The target is DNA recombination and repair protein Rad51-like C-terminal domain-containing protein, from bacteria.

Target sequence: MKALSRWLAPLRPGRAALLWGEPLRPLAAAAAAWGVARGAPVLVVDAANRFDPYLLVREARTRGLDPKEALARTRVARAFTSHQLVRLLKEELARELTPGGLALLLGPVSLFYDEQVPLKERRRLFKEMVDTLALIKTRAPILLLQSLLPNGAVNRHFGRMLTPLVEVTGNFGAEPGKRRAGGYPPAPPRLPAACRRPGA

Starting binder: MSEEAKEYGREIVEALKVIEAKLEKAEDIVDKLIKESDSKKEKKKLKKALKIVQKAIFEVIDMKGDVYMNYGLLRVPGEDDEE

Computed backbone of the complex, before any changes:
Amino acid sequence: MKALSRWLAPLRPGRAALLWGEPLRPLAAAAAAWGVARGAPVLVVDAANRFDPYLLVREARTRGLDPKEALARTRVARAFTSHQLVRLLKEELARELTPGGLALLLGPVSLFYDEQVPLKERRRLFKEMVDTLALIKTRAPILLLQSLLPNGAVNRHFGRMLTPLVEVTGNFGAEPGKRRAGGYPPAPPRLPAACRRPGA
Amino acid sequence: MSEEAKEYGREIVEALKVIEAKLEKAEDIVDKLIKESDSKKEKKKLKKALKIVQKAIFEVIDMKGDVYMNYGLLRVPGEDDEE
């Protein structure tokens, strides 16, 4: 809990953060409660079916917040396909976002593993999502919460496409000192020494 | 990370964006040839070429991520230097 608030404290308009965590359900509820505790209306776009209002009530209670107010300040929209997600972001999130609000996206990367959608289209949709979030970010802080990617997922690199959008990233659910295969940020292959900046 | 190093990192990102755009043009060409082909054998060869181009696109995407991390363009929370 204390560590979560340090990850979240710098959020303000113009900033986006990406956190990886397991399990995502409690993390989502804690993040929503954190937003409510700041007095912010929280708009949740749930792409992973992980938002649990009962967990939000529990988190509100442990923080001394009125659970009815926490629920009233939190609005949830669900997406079940990558196409639905992009449409929700372009049409609903931009409309519903109010001054002082927080946009919370749950598992946005996971919908892009549907191999029934051609890779080129999945990449186009993902770029469209990122461009849309970049515009929304100018109006309100964005928090993206993503579960670790399953081994064997095709196109495990989609999470890297979020890097230009976000100012901060971290792995909330990882054990200290351990790198997570398939999670984001991955253990980087380093750039070769020859790619270092020319003269300082 | 120094501001000069960050500026160099941004220059690398811009160069990678140019490369990515060129690869996307190649992807479009190959994809169009697949859709136009009447030959099962030809489509199979073109799909192999498409996969090679798409792999190169994701390698560029990965490299951009590495540059963000290695040149201080992306922060890891837990430091007090943000506010």
């Amino acid at each position: 809990m204390k560590a979560l608030s340090r990850w979240l404290a710098p959020l303000r308009p113009g900033r986006a953060a990406l956190l990886w965590g397991e399990p995502l359900r409690p993390l989502a509820a804690a993040a929503a409660a954190w937003g409510v505790a700041r007095g912010a209306p929280v708009l949740v776009v749930d792409a992973a079916n992980r938002f649990d209002p009962y967990l939000l009530v529990r988190e509100a209670r442990t923080r001394g917040l009125d659970p009815k107010e926490a629920l009233a300040r939190t609005r949830v929209a669900r997406a079940f396909t990558s196409h639905q997600l992009v449409r929700l972001l372009k049409e609903e999130l931009a409309r519903e976002l109010t001054p002082g609000g927080l946009a919370l996206l749950l598992g946005p990367v996971s919908l892009f593993y549907d191999e029934q959608v051609p890779l080129k289209e999945r990449r186009r949709l993902f770029k469209e999502m990122v461009d849309t979030l970049a515009l929304i970010k100018t109006r309100a802080p964005i928090l993206l919460l993503q579960s670790l990617l399953p081994n064997g997922a095709v196109n495990r690199h989609f999470g890297r496409m979020l890097t230009p959008l976000v100012e901060v990233t971290g792995n909330f659910g990882a054990e200290p000192g351990k790198r997570r295969a398939g999670g984001y940020p991955p253990a980087p292959p380093r750039l070769p020494a020859a790619c270092r900046r020319p003269g300082a | 990370m120094s501001e000069e190093a960050k500026e160099y990192g941004r220059e690398i990102v811009e160069a990678l964006k140019v490369i990515e755009a060129k690869l996307e043009k190649a992807e479009d060409i190959v994809d169009k040839l697949i859709k136009e082909s009447d030959s099962k054998k030809e489509k199979k060869k073109l799909k192999k070429a498409l996969k090679i181009v798409q792999k190169a696109i994701f390698e560029v995407i990965d490299m951009k991520g590495d540059v963000y991390m290695n040149y201080g363009l992306l922060r890891v929370p837990g430091e007090d230097d943000e506010e």

All structures and binding changes here are predictions from a computational model, not measurements.

## Mutant 1

Q54K and Y68K put lysines on the binder's second helix, where Gln54 rests against target Leu119, and Tyr68 against target Thr163 and Pro164. Predicted binding is much weaker, and the binder cannot be placed reliably. Added positive charge may suit this basic surface poorly, though neither mutation can be singled out.

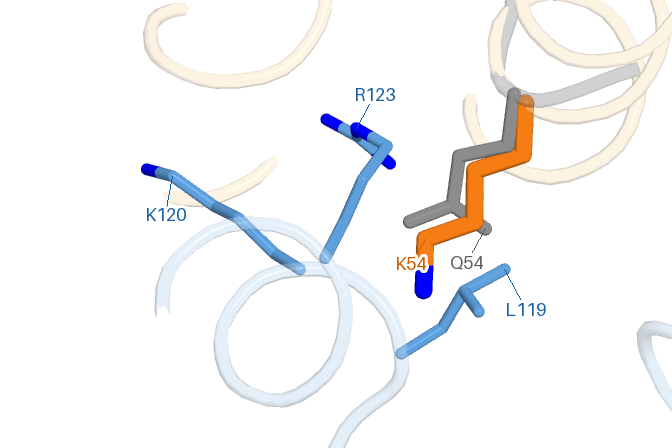
Q54K overlaid on the earlier pose, with the old side chain gray, the new one orange, and target Leu119, Lys120 and Arg123 blue. Dashes in these pictures mark polar contacts in a single prediction; a bond that most other predictions lack is treated as absent in the text.

## Mutant 2

E24K reverses a first-helix charge that pairs with target Lys127, while L74F enlarges a loop residue touching target Val166 and Glu167. The calculation disfavors the pair and finds no dependable binding mode. Repulsion from Lys127 or crowding at the loop could be responsible.

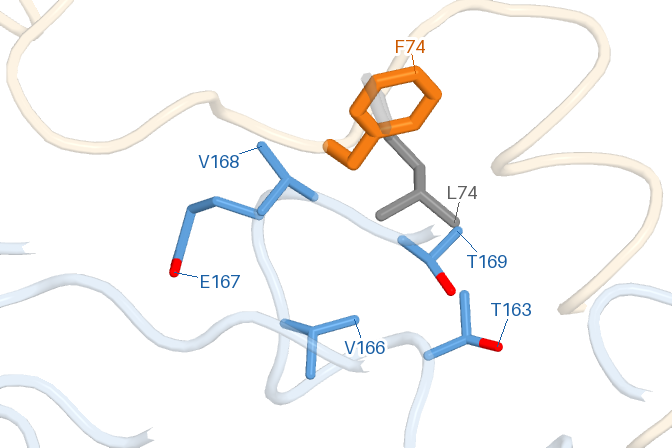
L74F overlaid on the earlier pose, near target Val166, Glu167 and Val168.

## Mutant 3

Q54Y, I57W and Y71P all alter the second helix. Gln54 contacts target Leu119, Ile57 lies against target Arg123, and Tyr71 hydrogen-bonds to the backbone of target Cys195. Predicted affinity falls sharply, leaving the complex ill defined. The aromatics may be too bulky, and proline, lacking an amide hydrogen, may distort the helix.

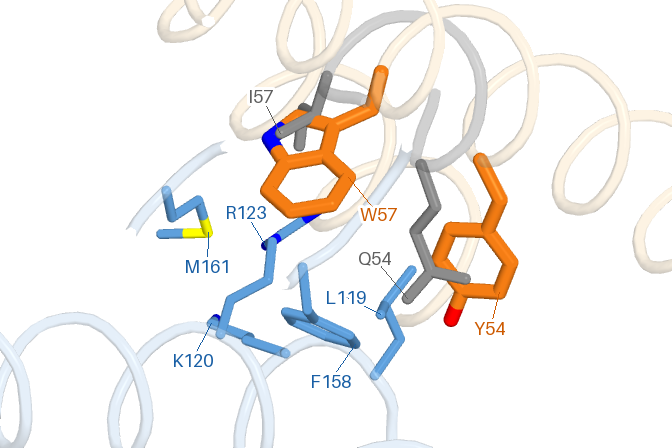
Q54Y and I57W beside target Leu119, Arg123, Phe158 and Met161.

## Mutant 4

I61R replaces a second-helix isoleucine nestled against target Arg160 and Met161, and N70W replaces an asparagine that grazes target Leu191. This mutant is strongly disfavored by the calculation. No trustworthy pose emerges, but arginine would plausibly trade a hydrophobic contact for repulsion from Arg160, and tryptophan may add strain.

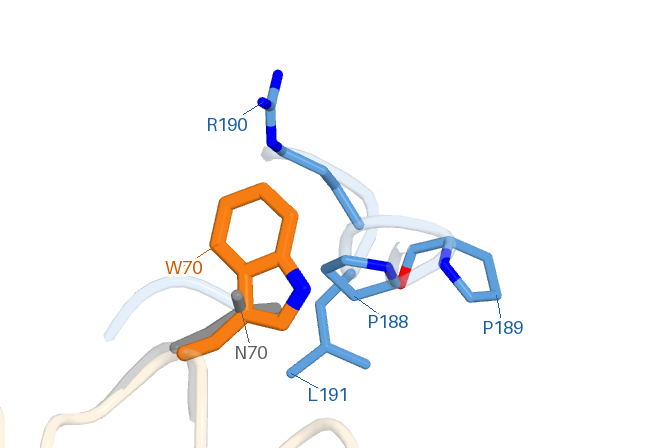
N70W overlaid on the earlier pose, near target Pro188, Pro189, Arg190 and Leu191.

## Mutant 5

L74V shortens the binder loop residue that meets target Val166 and Glu167. Predicted affinity rises substantially, and this becomes the incumbent. The binder shifts, with Val74 keeping both partners and adding target Val168 and Thr169, while binder Pro77 reaches target Arg6. A compact, beta-branched side chain favors an extended backbone and probably lets the loop settle along the target's strand.

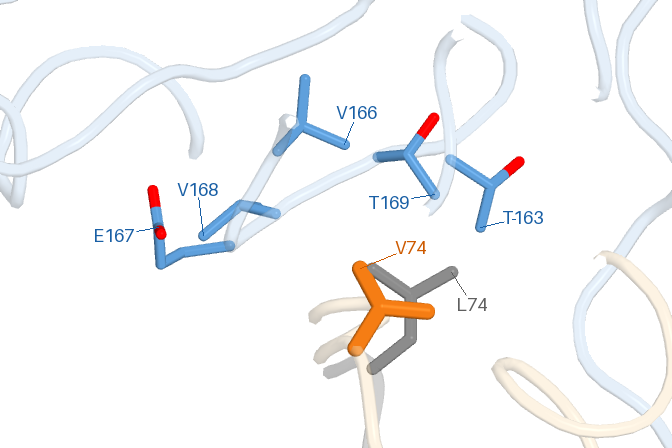
L74V with target Val166, Glu167, Val168 and Thr169.

## Mutant 6

V74I adds a carbon to that valine, which spans target Val166 through Thr169. Predicted binding is weaker, so valine stays. Ile74 picks up target Thr163 but releases Glu167, and binder Pro77 leaves target Arg6. Since isoleucine is also beta-branched, small size seems to matter here.

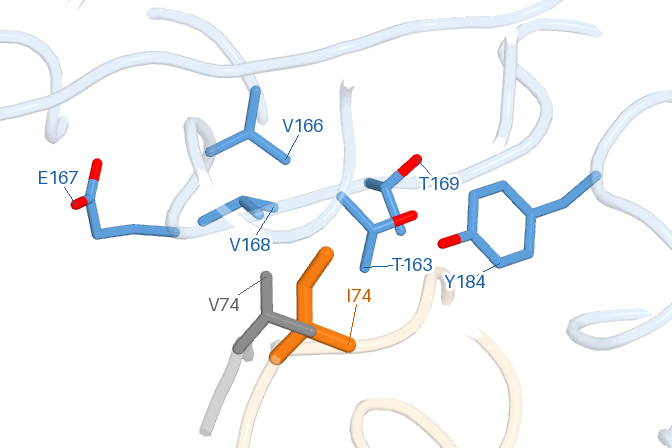
V74I among target Thr163, Val166, Glu167, Val168 and Thr169.

## Mutant 7

I57D, F58I and D80Y come together. On the second helix, Ile57 touches target Arg123, and Phe58 sits among target Leu119, Arg123, His157 and Phe158; in the loop, Asp80 brushes target Arg190. Predicted affinity falls. In a shifted pose, Asp57 forms a salt bridge with Arg123, but Ile58 retains only His157 and Tyr80 finds no lasting partner. Binder Asp62 also loses its hydrogen bond to His157. The new ion pair apparently cannot repay these losses.

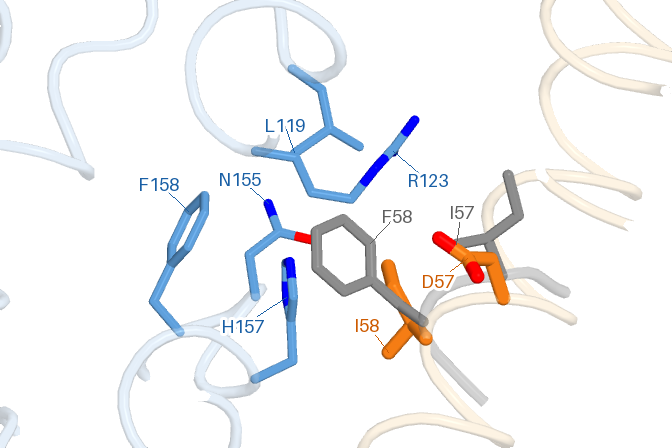
F58I and I57D with target Leu119, Arg123, His157 and Phe158.

## Mutant 8

S2M changes an N-terminal residue with no persistent target contact, and G65W replaces a second-helix glycine that skims target Thr163. The calculation favors the pair, and both join the incumbent. Met2 stays free, while Trp65 lies against target Arg160, Thr163 and Tyr184. The binder moves, and its Ile61, Asp62 and Asp66 give up interactions with Arg160. Burying the indole may outweigh that cost, although the mutations are not tested separately.

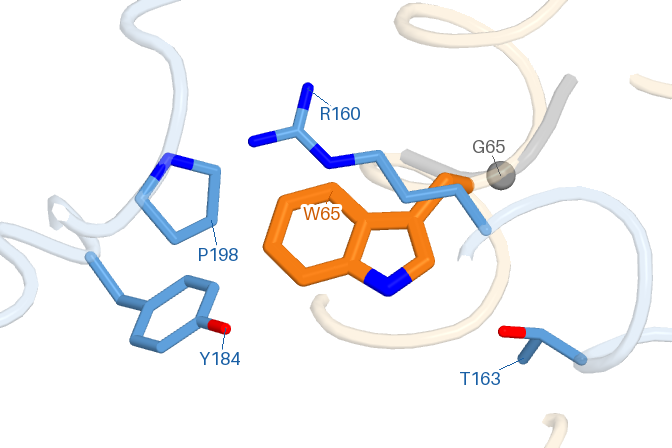
G65W beside target Arg160, Thr163 and Tyr184.

## Mutant 9

I61A trims the side chain touching target Met161, M63V alters a helix residue loosely adjoining target Leu191 and Cys195, and P77S replaces the loop proline against target Trp7 and Val168. Binding is predicted to be far weaker, with no settled arrangement of the chains. Losing nonpolar surface from both helix and loop is a likely cause.

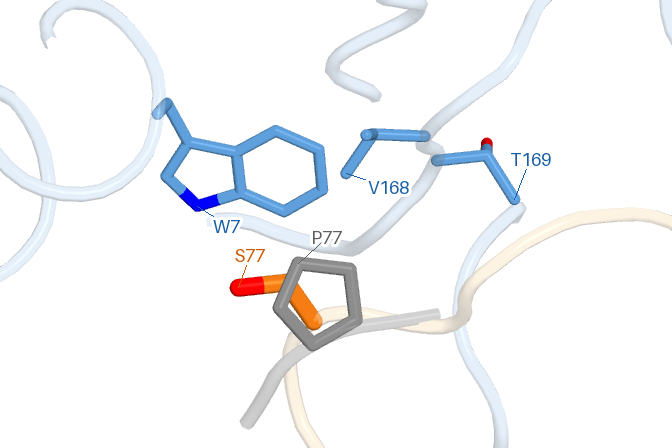
P77S near target Trp7, Val168 and Thr169.

## Mutant 10

Y68R exchanges the ring lying on target Thr163 and Pro164 for a flexible, charged side chain. Predicted affinity falls steeply. Arg68 keeps both neighbors, but binder Trp65 trades target Tyr184 for Thr169, and binder Val74 loses target Thr163 and Val166. The penalty may come from this rearrangement, although gains elsewhere make the contacts an incomplete explanation.

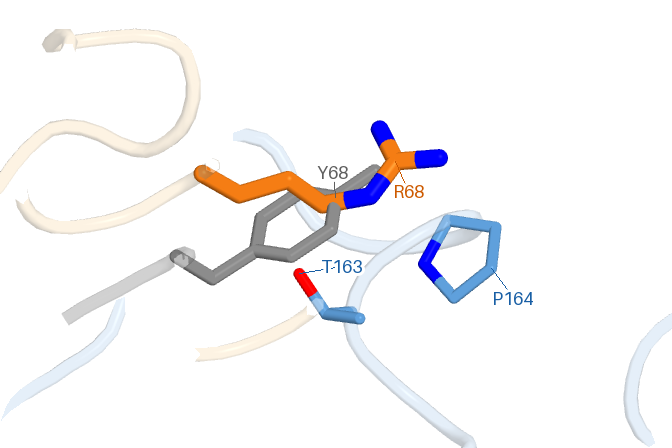
Y68R with target Thr163 and Pro164.

## Mutant 11

Q54V changes the glutamine against target Leu119. D62T removes a second-helix carboxylate that hydrogen-bonds to target His157 and pairs with target Arg160. The calculation heavily disfavors this mutant and leaves its placement uncertain. Threonine cannot supply the salt bridge, and both beta-branched replacements may destabilize the helix.

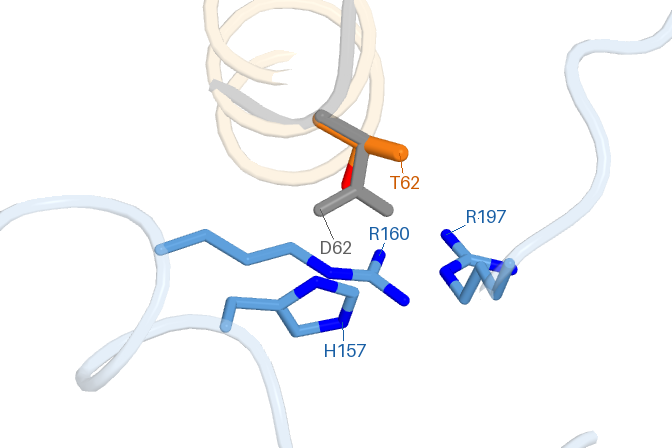
D62T overlaid on the earlier pose, near target His157, Arg160 and Arg197.

## Mutant 12

I61S puts a small polar residue where the binder's isoleucine meets target Met161. Much weaker predicted binding follows. Ser61 scarcely reaches the methionine, so this single mutation argues for hydrophobic bulk here, consistent with the mutants containing I61R and I61A.

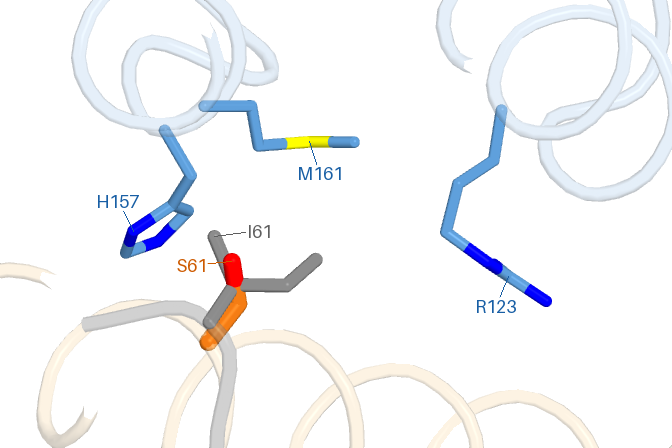
I61S with target Arg123, His157 and Met161.

## Mutant 13

E24H replaces the acid paired with target Lys127, Y68L shrinks the side chain on target Thr163 and Pro164, and G78E changes a loop glycine without a regular partner. Predicted affinity falls a long way, and the docking is too uncertain to read. A lost salt bridge, reduced packing or a less flexible loop could each contribute.

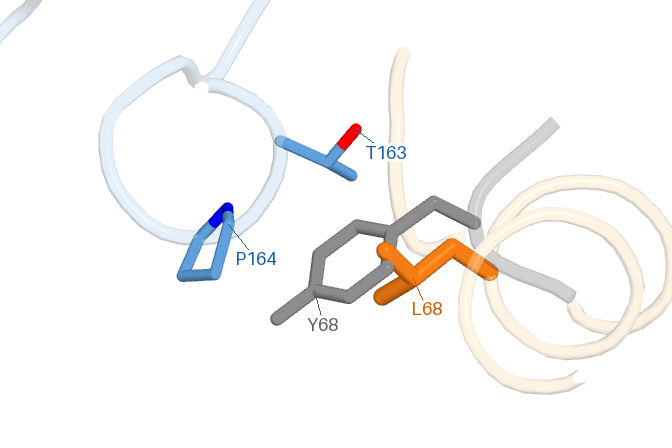
Y68L beside target Thr163 and Pro164.

## Mutant 14

Y8I changes a first-helix residue with no stable target contact in the incumbent. W65G removes the indole from target Arg160, Thr163 and Tyr184, and Y68R replaces the ring on target Thr163 and Pro164. Predicted binding is stronger, and all three are carried forward.

Ile8 remains unengaged and Gly65 makes only glancing contact, but in the shifted pose Arg68 keeps the tyrosine's neighbors and hydrogen-bonds to Thr163. Binder Phe58, Ile61 and Asp62 gain contact with target Arg123, Arg160 and Arg156, respectively, although Asp62 loses its Arg160 salt bridge and binder Val74 sheds some packing. Y68R alone is strongly disfavored by the calculation, so context matters. Removing tryptophan may let the helix seat itself to suit arginine, though a role for Y8I cannot be excluded.

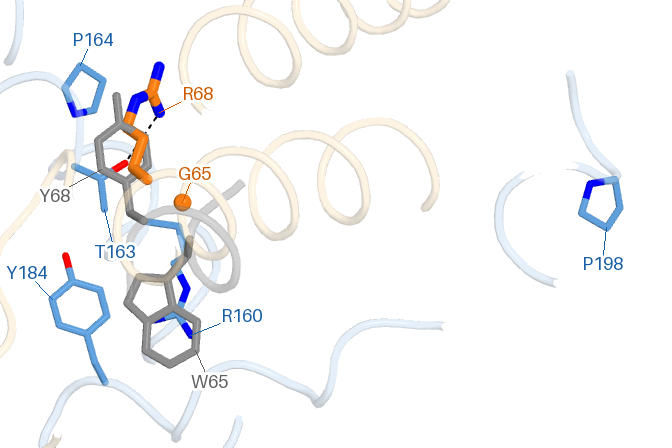
W65G and Y68R with target Arg160, Thr163, Pro164 and Tyr184.

## Mutant 15

E27D shortens a first-helix acid that leans on target Lys120 and pairs with target Arg123. The change is disfavored by the calculation. Asp27 forms salt bridges with both, but the pose moves, breaking binder Asp31's bridge to Lys120 and binder Asn70's backbone hydrogen bond to target Arg190. Glutamate's reach probably preserves a better overall register.

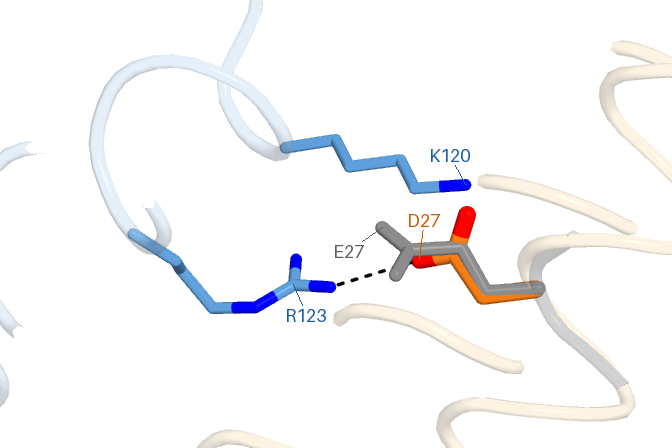
E27D near target Lys120 and Arg123, with the old binder overlaid on the new pose.

## Mutant 16

F58L substitutes an aliphatic side chain for the ring among target Leu119, Arg123, His157 and Phe158. Predicted affinity is essentially unchanged, and the incumbent stays. After a shift, Leu58 holds Leu119 and His157, while binder Ile61 loses target Arg160. Leucine seems to cover enough of the patch to make aromaticity optional.

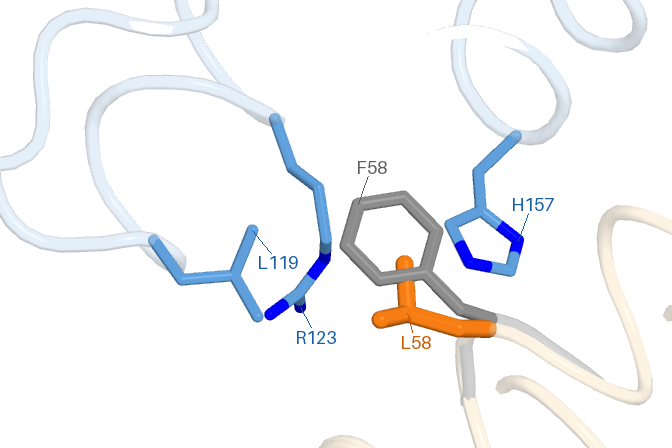
F58L near target Leu119, Arg123 and His157, with the old binder overlaid on the new pose.

## What the predictions favor

The best design is mutant 14, which differs from the start by S2M, Y8I, Y68R and L74V. Its interface is confidently modelled, and its predicted binding is far stronger than the starting binder's.

Final sequence: MMEEAKEIGREIVEALKVIEAKLEKAEDIVDKLIKESDSKKEKKKLKKALKIVQKAIFEVIDMKGDVRMNYGLVRVPGEDDEE

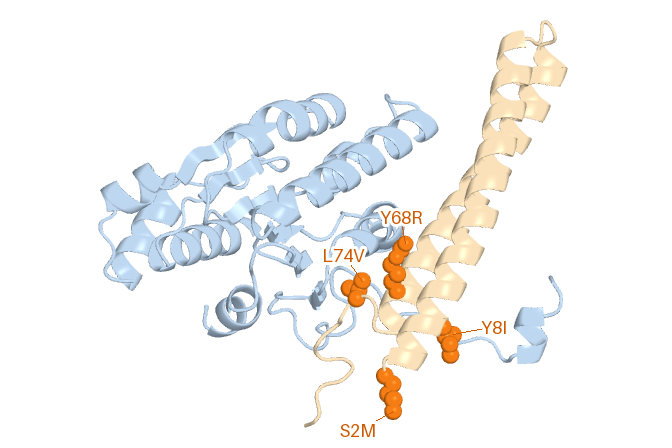
The final complex, with the target pale blue, the binder pale orange and side chains that differ from the start as orange spheres.

The predictions favor a hydrophobic center flanked by acids. On the binder's first helix, Glu24 pairs with target Lys127, Glu27 with Arg123, and Asp28 and Asp31 with Lys120. On the second, Asp62 and Asp66 pair with target Arg156 and Arg160. Between these acidic groups, binder Ile61 supplies nonpolar bulk against target Met161, and position 58 accepts phenylalanine or leucine against target Leu119 and His157.

In the binder's loop, compact valine is preferred at 74, beside target Val168 and Thr169, while Arg75 makes backbone hydrogen bonds along that strand and Pro77 meets target Trp7. Arginine at binder position 68 can hydrogen-bond to target Thr163, but is favored only alongside Gly65 and Ile8.

The calculations argue against a small polar residue at 61, a larger side chain at 74, a shorter acid at 27, and Arg68 in the background containing Trp65. Less directly, the combined mutations caution against removing interface acids or adding positive charge opposite the target's lysines and arginines.